The binder covers the edge of a β-sheet on a Zn-ribbon domain-containing OB-fold protein from Phyllobacteriaceae, along with the adjoining sheet face and a nearby loop. Such an edge offers backbone hydrogen bonds to a partner strand, while the side chains on either side supply nonpolar patches and charges.

Target sequence: MKVGRRHSSFVETFQTFQGKRELHLARCRDCHEILPYTQRLCQRHPASALEWIEASGRARLHTFTEYRISYSPAHPAPYVVAMVELEEGPRLVSTVLQEAGCELRTELVLQANFDDDGRLVFIPSS

Starting minibinder, 70 residues: REEIEEFIDQLFKNAGSARLYRNANGDLVLEFEFRDKNGNKVVAYHEAKSFDDLREILRIFLYFYRRFFQ

Backbone model:
Amino acid sequence: MKVGRRHSSFVETFQTFQGKRELHLARCRDCHEILPYTQRLCQRHPASALEWIEASGRARLHTFTEYRISYSPAHPAPYVVAMVELEEGPRLVSTVLQEAGCELRTELVLQANFDDDGRLVFIPSS
Amino acid sequence: REEIEEFIDQLFKNAGSARLYRNANGDLVLEFEFRDKNGNKVVAYHEAKSFDDLREILRIFLYFYRRFFQ
């Protein structure tokens, strides 16, 4: 297997934080705007260096889809596709892990977490 | 964009499969059911603050629908 592929500085840095289960956002050094999640360059300053800031993980549920019923036991329900808005401003697509008795609604307060596979997920704050 | 509006129109042509309303908080709700590629019934519930937000989450839903449900 060939392993010699080069990684960009952005990708390597992002993967490092993901491996640590830390949520970081990229910020343009020129205008100080926080970039859309996983975007690699500032649209206003595409040559600008980026800096990384650690996000608080606090978010709110902006919009969501919930799959509530399936006839197939292989499709766990409920399953959620969510657009969340981080306290820092960026929106991103993720999922919300529901606890028993927690009903989803827009503006529900969420906290970033990571599942067993290291994927970013969101959990209702209580 | 036009595809999303055609999809919505097709949902409402089947009166038993789709409902669009505002909940007690004033948020838009779209509920509907569809069949996945194996014929299983799936019920979907969408909640959004505005029609633009609803269209965005529906676009994401259609991506999943085409790739994983049909």

All structures described here, and every gain, loss or tie in binding, come from computation rather than measurement.

In the starting design, V43, Y45 and E47 of the binder's third strand pair through their backbones with target R68, E66 and F64, respectively. The binder's second helix lies against the sheet, with I57 on target T63 and F64, I60 on target V93, and F61 on target Y67. Each trial is compared with the reference, the best design so far, which is initially the starting design.

## Trial 1: Positions 36, 41, 56 and 64

If the binder mutations D36->S, K41->S, E56->R and F64->K go ahead, the reference is predicted to remain the better binder. Binder F64, in the second helix, rests on target V81. Binder E56 only grazes target M83, K41 is peripheral, and D36 makes no lasting contact. The variant cannot be placed reliably on the target. A charged lysine beside a nonpolar valine is a plausible liability, but the four effects cannot be separated.

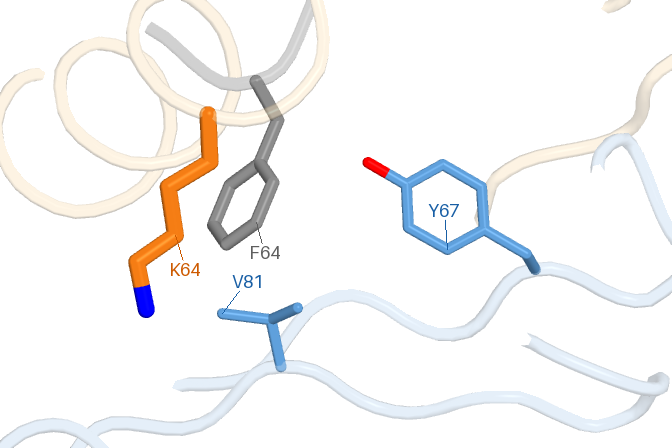
Binder F64->K near target Y67 and V81, with the old side chain in gray, the new one in orange and target residues in blue. Dashes in these pictures mark polar contacts in a single prediction; the discussion ignores those that don't recur across predictions.

## Trial 2: Position 42

Here is the call for V42->E: predicted binding is down. Binder V42 sits in the pairing strand and lightly brushes target Y67 and I69. No dependable bound structure emerges for the variant, and such light contacts explain little. Glutamate may hurt by bringing charge near these target side chains, or because it favors strand structure less than valine does.

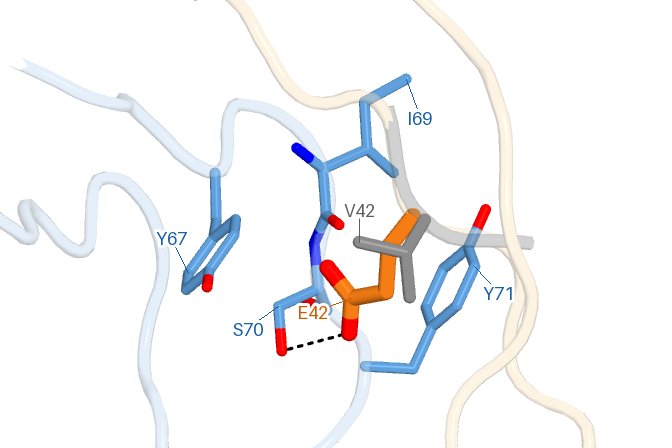
Binder V42->E beside target Y67, I69, S70 and Y71.

## Trial 3: Position 31

Put simply, E31->W is expected to leave the binder sticking about as tightly as before. Binder E31, in the second strand, forms a salt bridge with target R68. Tryptophan finds no stable partner, while elsewhere binder I60 gains contact with target V81. The salt bridge may be worth little, as is common for charge pairs near solvent, or the new packing may offset its loss. The mutation is not kept.

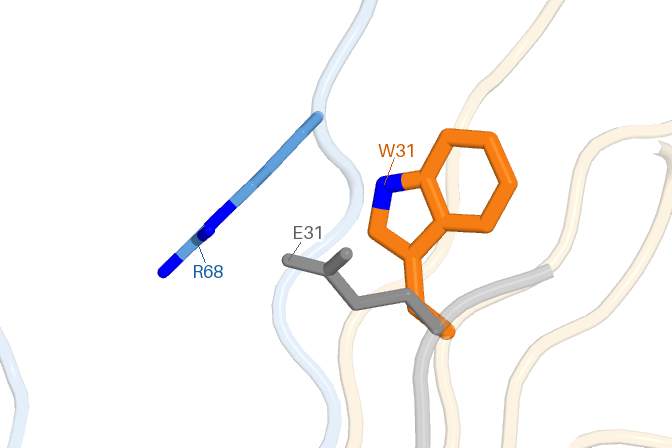
Binder E31->W with target R68.

## Trial 4: Position 45

Per the model, Y45->Q probably impairs recognition of the target. Binder Y45 pairs with the backbone of target E66 and lays its side chain against target F64 and R68. The variant's position is uncertain. Glutamine could in principle make the same backbone bonds, so the decline suggests that it gives up the ring's packing without supplying an equally useful interaction.

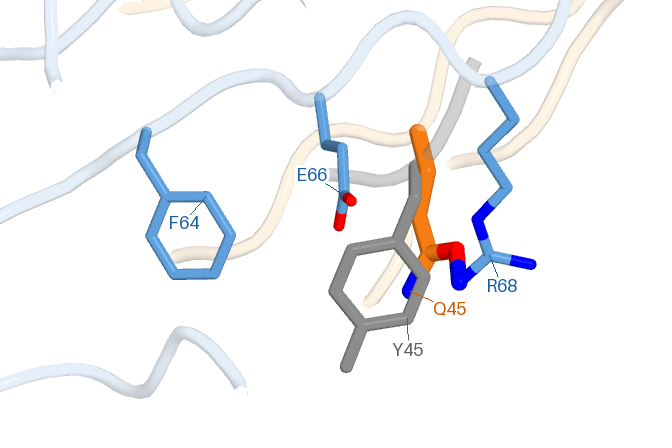
Binder Y45->Q among target F64, E66 and R68.

## Trial 5: Positions 25 and 53

N25->S and D53->E in the binder: likely a poorer binder than the reference, by prediction. Loop residue N25 hardly reaches target R105, whereas D53, in the second helix, lies against target H62 and hydrogen-bonds to it. Glutamate keeps the charge but adds a methylene, which could misalign that bond. With both residues changed and no trustworthy complex to inspect, this remains conjecture.

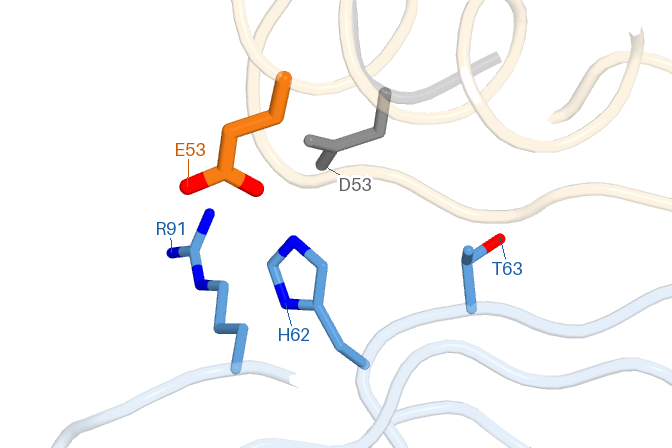
Binder D53->E near target H62, T63 and R91.

## Trial 6: Positions 41 and 43

If K41->Y and V43->F go ahead, the reference is expected to be roughly matched as a binder. Binder F43 preserves the backbone bond to target R68, and its packing moves from target I69 to R68. Binder Y41, like the lysine, only skims the target. The helix adds contacts with target T65 and V81, yet these bring no clear benefit, and neither mutation is carried forward.

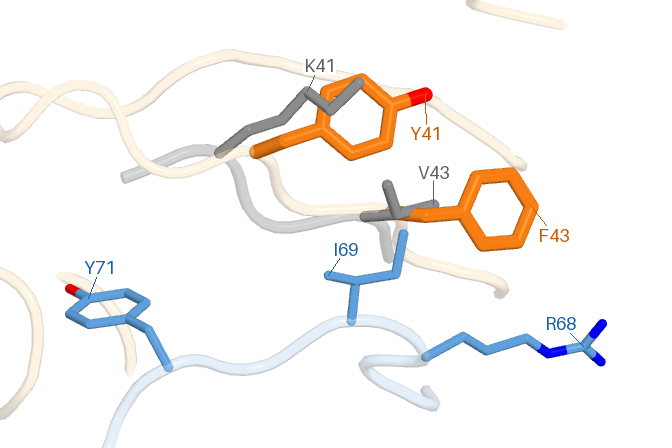
Binder V43->F and K41->Y alongside target R68, I69 and Y71.

## Trial 7: Positions 46 and 57

The call for H46->Y with I57->N: computed binding is sharply down. In the reference, binder H46 hydrogen-bonds to target T65, and binder I57 covers target T63 and F64. The variant has no well-defined placement. Asparagine may leave a polar amide unsatisfied where isoleucine fits, and tyrosine may be too bulky for the histidine's site. Either or both could be responsible.

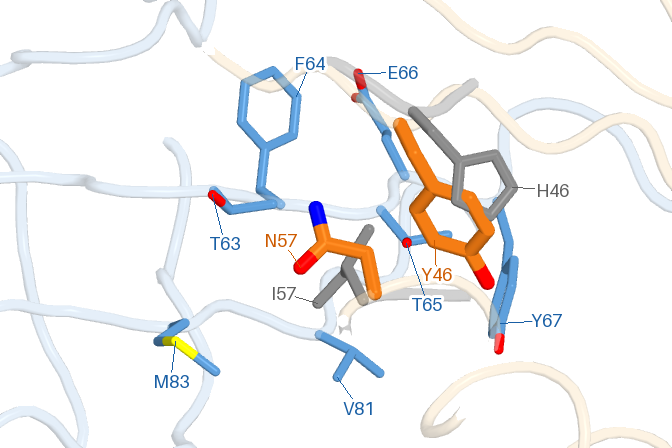
Binder I57->N and H46->Y, laid onto the reference pose, with target residues including T63, F64 and T65.

## Trial 8: Positions 36 and 44

Put simply, D36->H and A44->R are predicted to loosen the binder's grip. Binder D36 has no regular partner on the target, and A44, in the pairing strand, just brushes target E66 and Y67. Arginine might seem suited to a nearby glutamate, but strand side chains alternate direction, so it probably points toward the other face, where room may be short. The modelled complex is too uncertain to confirm this.

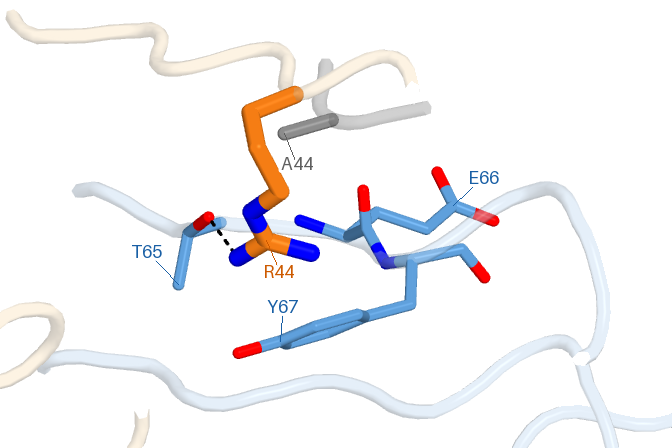
Binder A44->R opposite target T65, E66 and Y67.

## Trial 9: Positions 27, 35, 41 and 61

Per the model, D27->W, R35->E, K41->R and F61->R together probably leave recognition intact. Binder R61 keeps the phenylalanine's contact with target Y67, adds a hydrogen bond to it and reaches target T65, suggesting that its long chain can stand in for a ring. Binder W27 still touches target T106 but loses the aspartate's hydrogen bond, while binder E47 gains one to that threonine. Binder positions 35 and 41 contribute little contact before or after. The reference is unchanged.

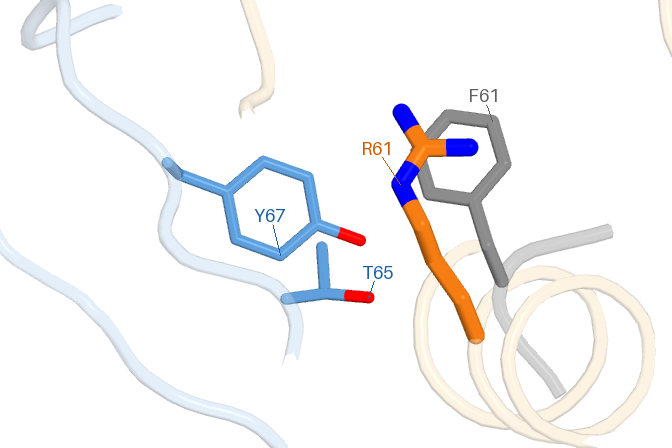
Binder F61->R with target T65 and Y67.

## Trial 10: Positions 41 and 64

K41->T and F64->V in the binder: predicted to be a far better binder than the reference. T41 settles against target I69, which the lysine only grazed. In the helix, binder V64 meets target Y67 where the phenylalanine met target V81. Binder F61 gains a hydrogen bond from its backbone to target Y67, and binder F68 now reaches target Y71 and H75.

The smaller valine may let the helix seat more closely, and β-branched threonine suits a strand. Neither mutation is tested alone, so the gain belongs to the pair. Both enter the new reference.

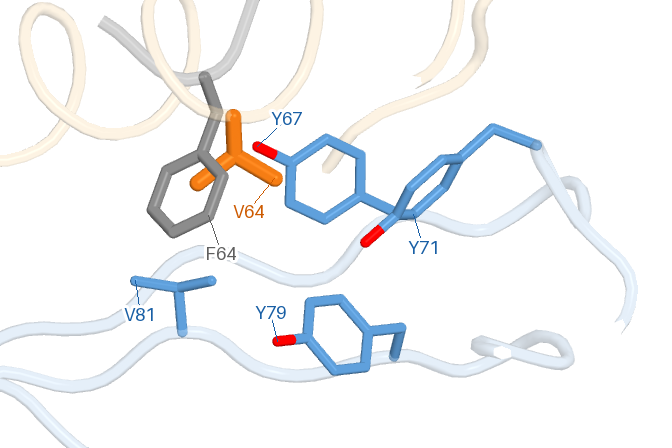
Binder F64->V among target Y67, Y71, Y79 and V81.

## Trial 11: Positions 25 and 65

If N25->L and Y65->S go ahead, the reference is expected to stay the stronger binder. Binder S65 hydrogen-bonds to target Y67, which the tyrosine scarcely touched, and binder L25 comes just within reach of target R105. The helix gains some packing on target V81 and Y67, but binder T41 leaves target I69, and binder F68 and F69 leave target Y71. The packing lost at this end of the interface appears to outweigh the gains.

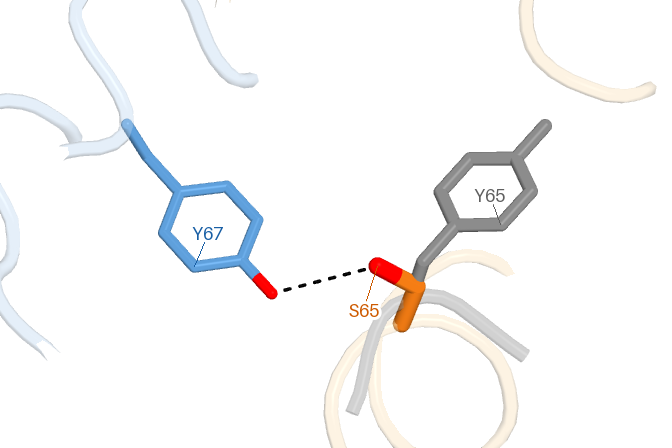
Binder Y65->S beside target Y67.

## Trial 12: Positions 27, 45, 48 and 61

Here is the call for D27->Q, Y45->T, A48->L and F61->I: predicted binding falls steeply. All the replaced residues engage the target: D27 at target T106, Y45 at target F64, E66 and R68, A48 at target T63, and F61 at target Y67. Removing aromatic surface while enlarging a closely packed alanine could spoil the fit, but no credible bound arrangement is available to locate the damage.

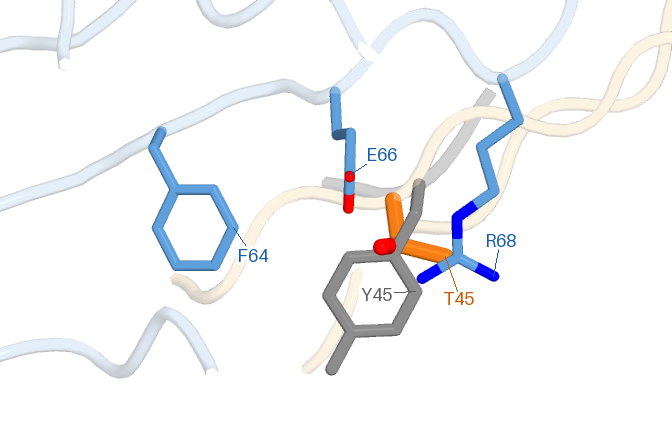
Binder Y45->T, superposed on the reference pose, with target F64, E66 and R68.

## Trial 13: Positions 45, 47, 53 and 56

In short, Y45->Q, E47->D, D53->T and E56->D make the modelled binding much weaker. Y45->Q is already unfavorable alone in the starting design. In addition, binder E47 spans target F64 and T106, binder D53 hydrogen-bonds to target H62, and binder E56 leans on target M83. The shorter replacements may fall short of those partners, although the variant's own contacts are unresolved.

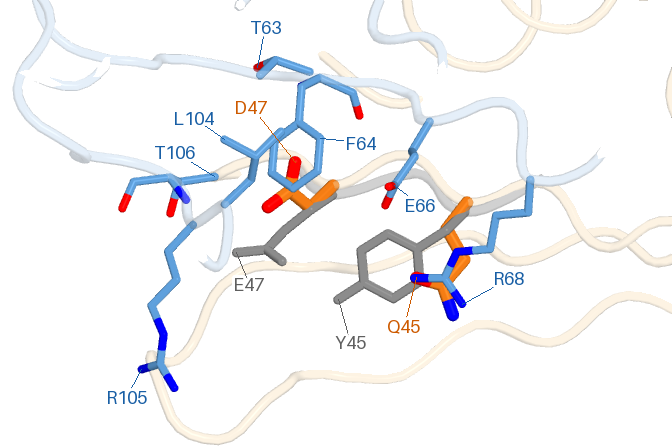
Binder E47->D and Y45->Q, laid onto the reference pose, with target residues including F64, E66, R68 and T106.

## Trial 14: Position 45

Per the model, Y45->R probably enhances recognition of the target. Arginine keeps the backbone pairing with target E66 and exchanges the tyrosine's packing on target F64 and R68 for a salt bridge to E66. Farther along the strand, binder T41 gains backbone pairing with target S70 and binder N40 meets target I69, while binder T41 and V43 lose packing.

An aromatic ring is therefore not required here. Since neutral glutamine fares poorly, albeit in an earlier background, charge complementarity is a likely reason for the gain. Y45->R joins the reference.

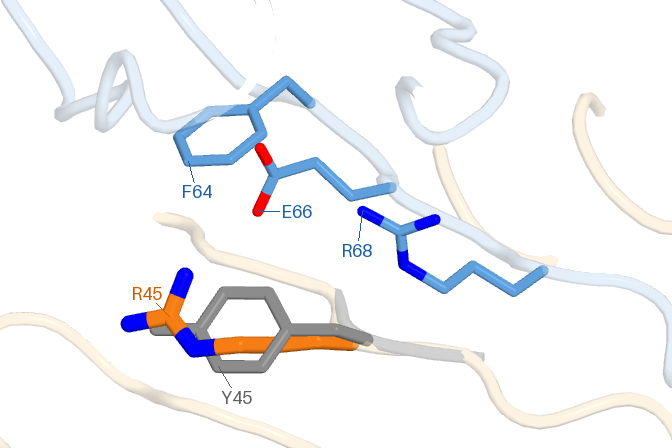
Binder Y45->R among target F64, E66 and R68.

## Trial 15: Positions 43, 46, 47 and 69

V43->Y, H46->S, E47->Y and F69->L in the binder: likely a better binder than the reference, as computed. Binder Y47 retains the backbone bond and packing with target F64, and adds packing and a hydrogen bond to target E66. It also removes a negative charge near that glutamate, which may help. Binder Y43 stays paired with target R68 and reaches target S70, S46 preserves the hydrogen bond to target T65, and L69 keeps target Y67 while releasing target I69 and Y79.

Elsewhere, binder N25 and D27 gain contacts with target R105 and T106, and the helix loses some with target H62, V81 and M83. No single mutation can be credited, and all four are carried forward.

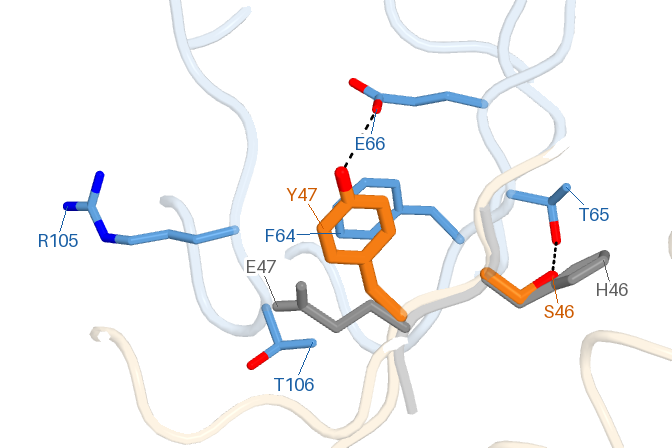
Binder E47->Y and H46->S with target F64, T65, E66, R105 and T106.

## Trial 16: Position 47

If Y47->H goes ahead, the reference is predicted to be about equalled as a binder. Histidine maintains the backbone bond and packing with target F64, as well as the hydrogen bond to target E66. Packing on E66 disappears, as does that of binder K49 on target E107. A ring able to donate a hydrogen bond seems to serve in either form, and the reference keeps tyrosine.

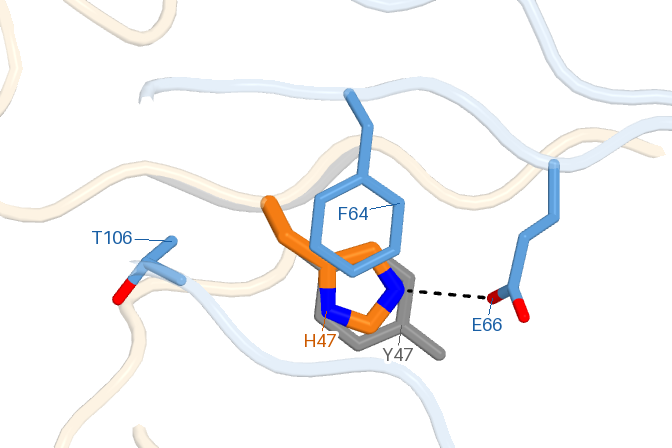
Binder Y47->H near target F64, E66 and T106.

## The resulting interface

The best design overall comes from trial 15 and is predicted to bind far better than the start. It carries K41->T, V43->Y, Y45->R, H46->S, E47->Y, F64->V and F69->L.

Final sequence: REEIEEFIDQLFKNAGSARLYRNANGDLVLEFEFRDKNGNTVYARSYAKSFDDLREILRIFLYVYRRFLQ

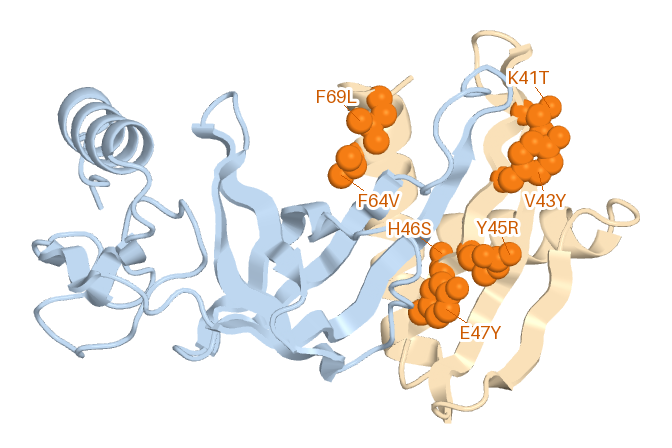
The final complex, with the target in pale blue, the binder in pale orange and side chains that differ from the start as orange spheres.

The predictions favor a binder that extends the target's sheet, with positions 41, 43, 45 and 47 paired to target S70, R68, E66 and F64. Along that strand they favor arginine at 45 and a hydrogen-bonding ring at 47, both engaging target E66. Threonine at 41 and a hydrogen-bond partner for target T65 at 46 belong to the best combination, while 43 accepts valine or an aromatic residue.

On the binder's helix, the favored design keeps nonpolar I57 and I60 over target T63, F64 and V93, and a compact valine at 64 near target Y67 and V81. Binder position 61 appears to need a side chain large enough to lie on target Y67.

The predictions argue against glutamate at binder position 42 and glutamine at 45. Less firmly, because these mutations come in groups, they disfavor bulk at 44 and 48, polar replacements at 57 and 64, serine at 65, and the loss of D53.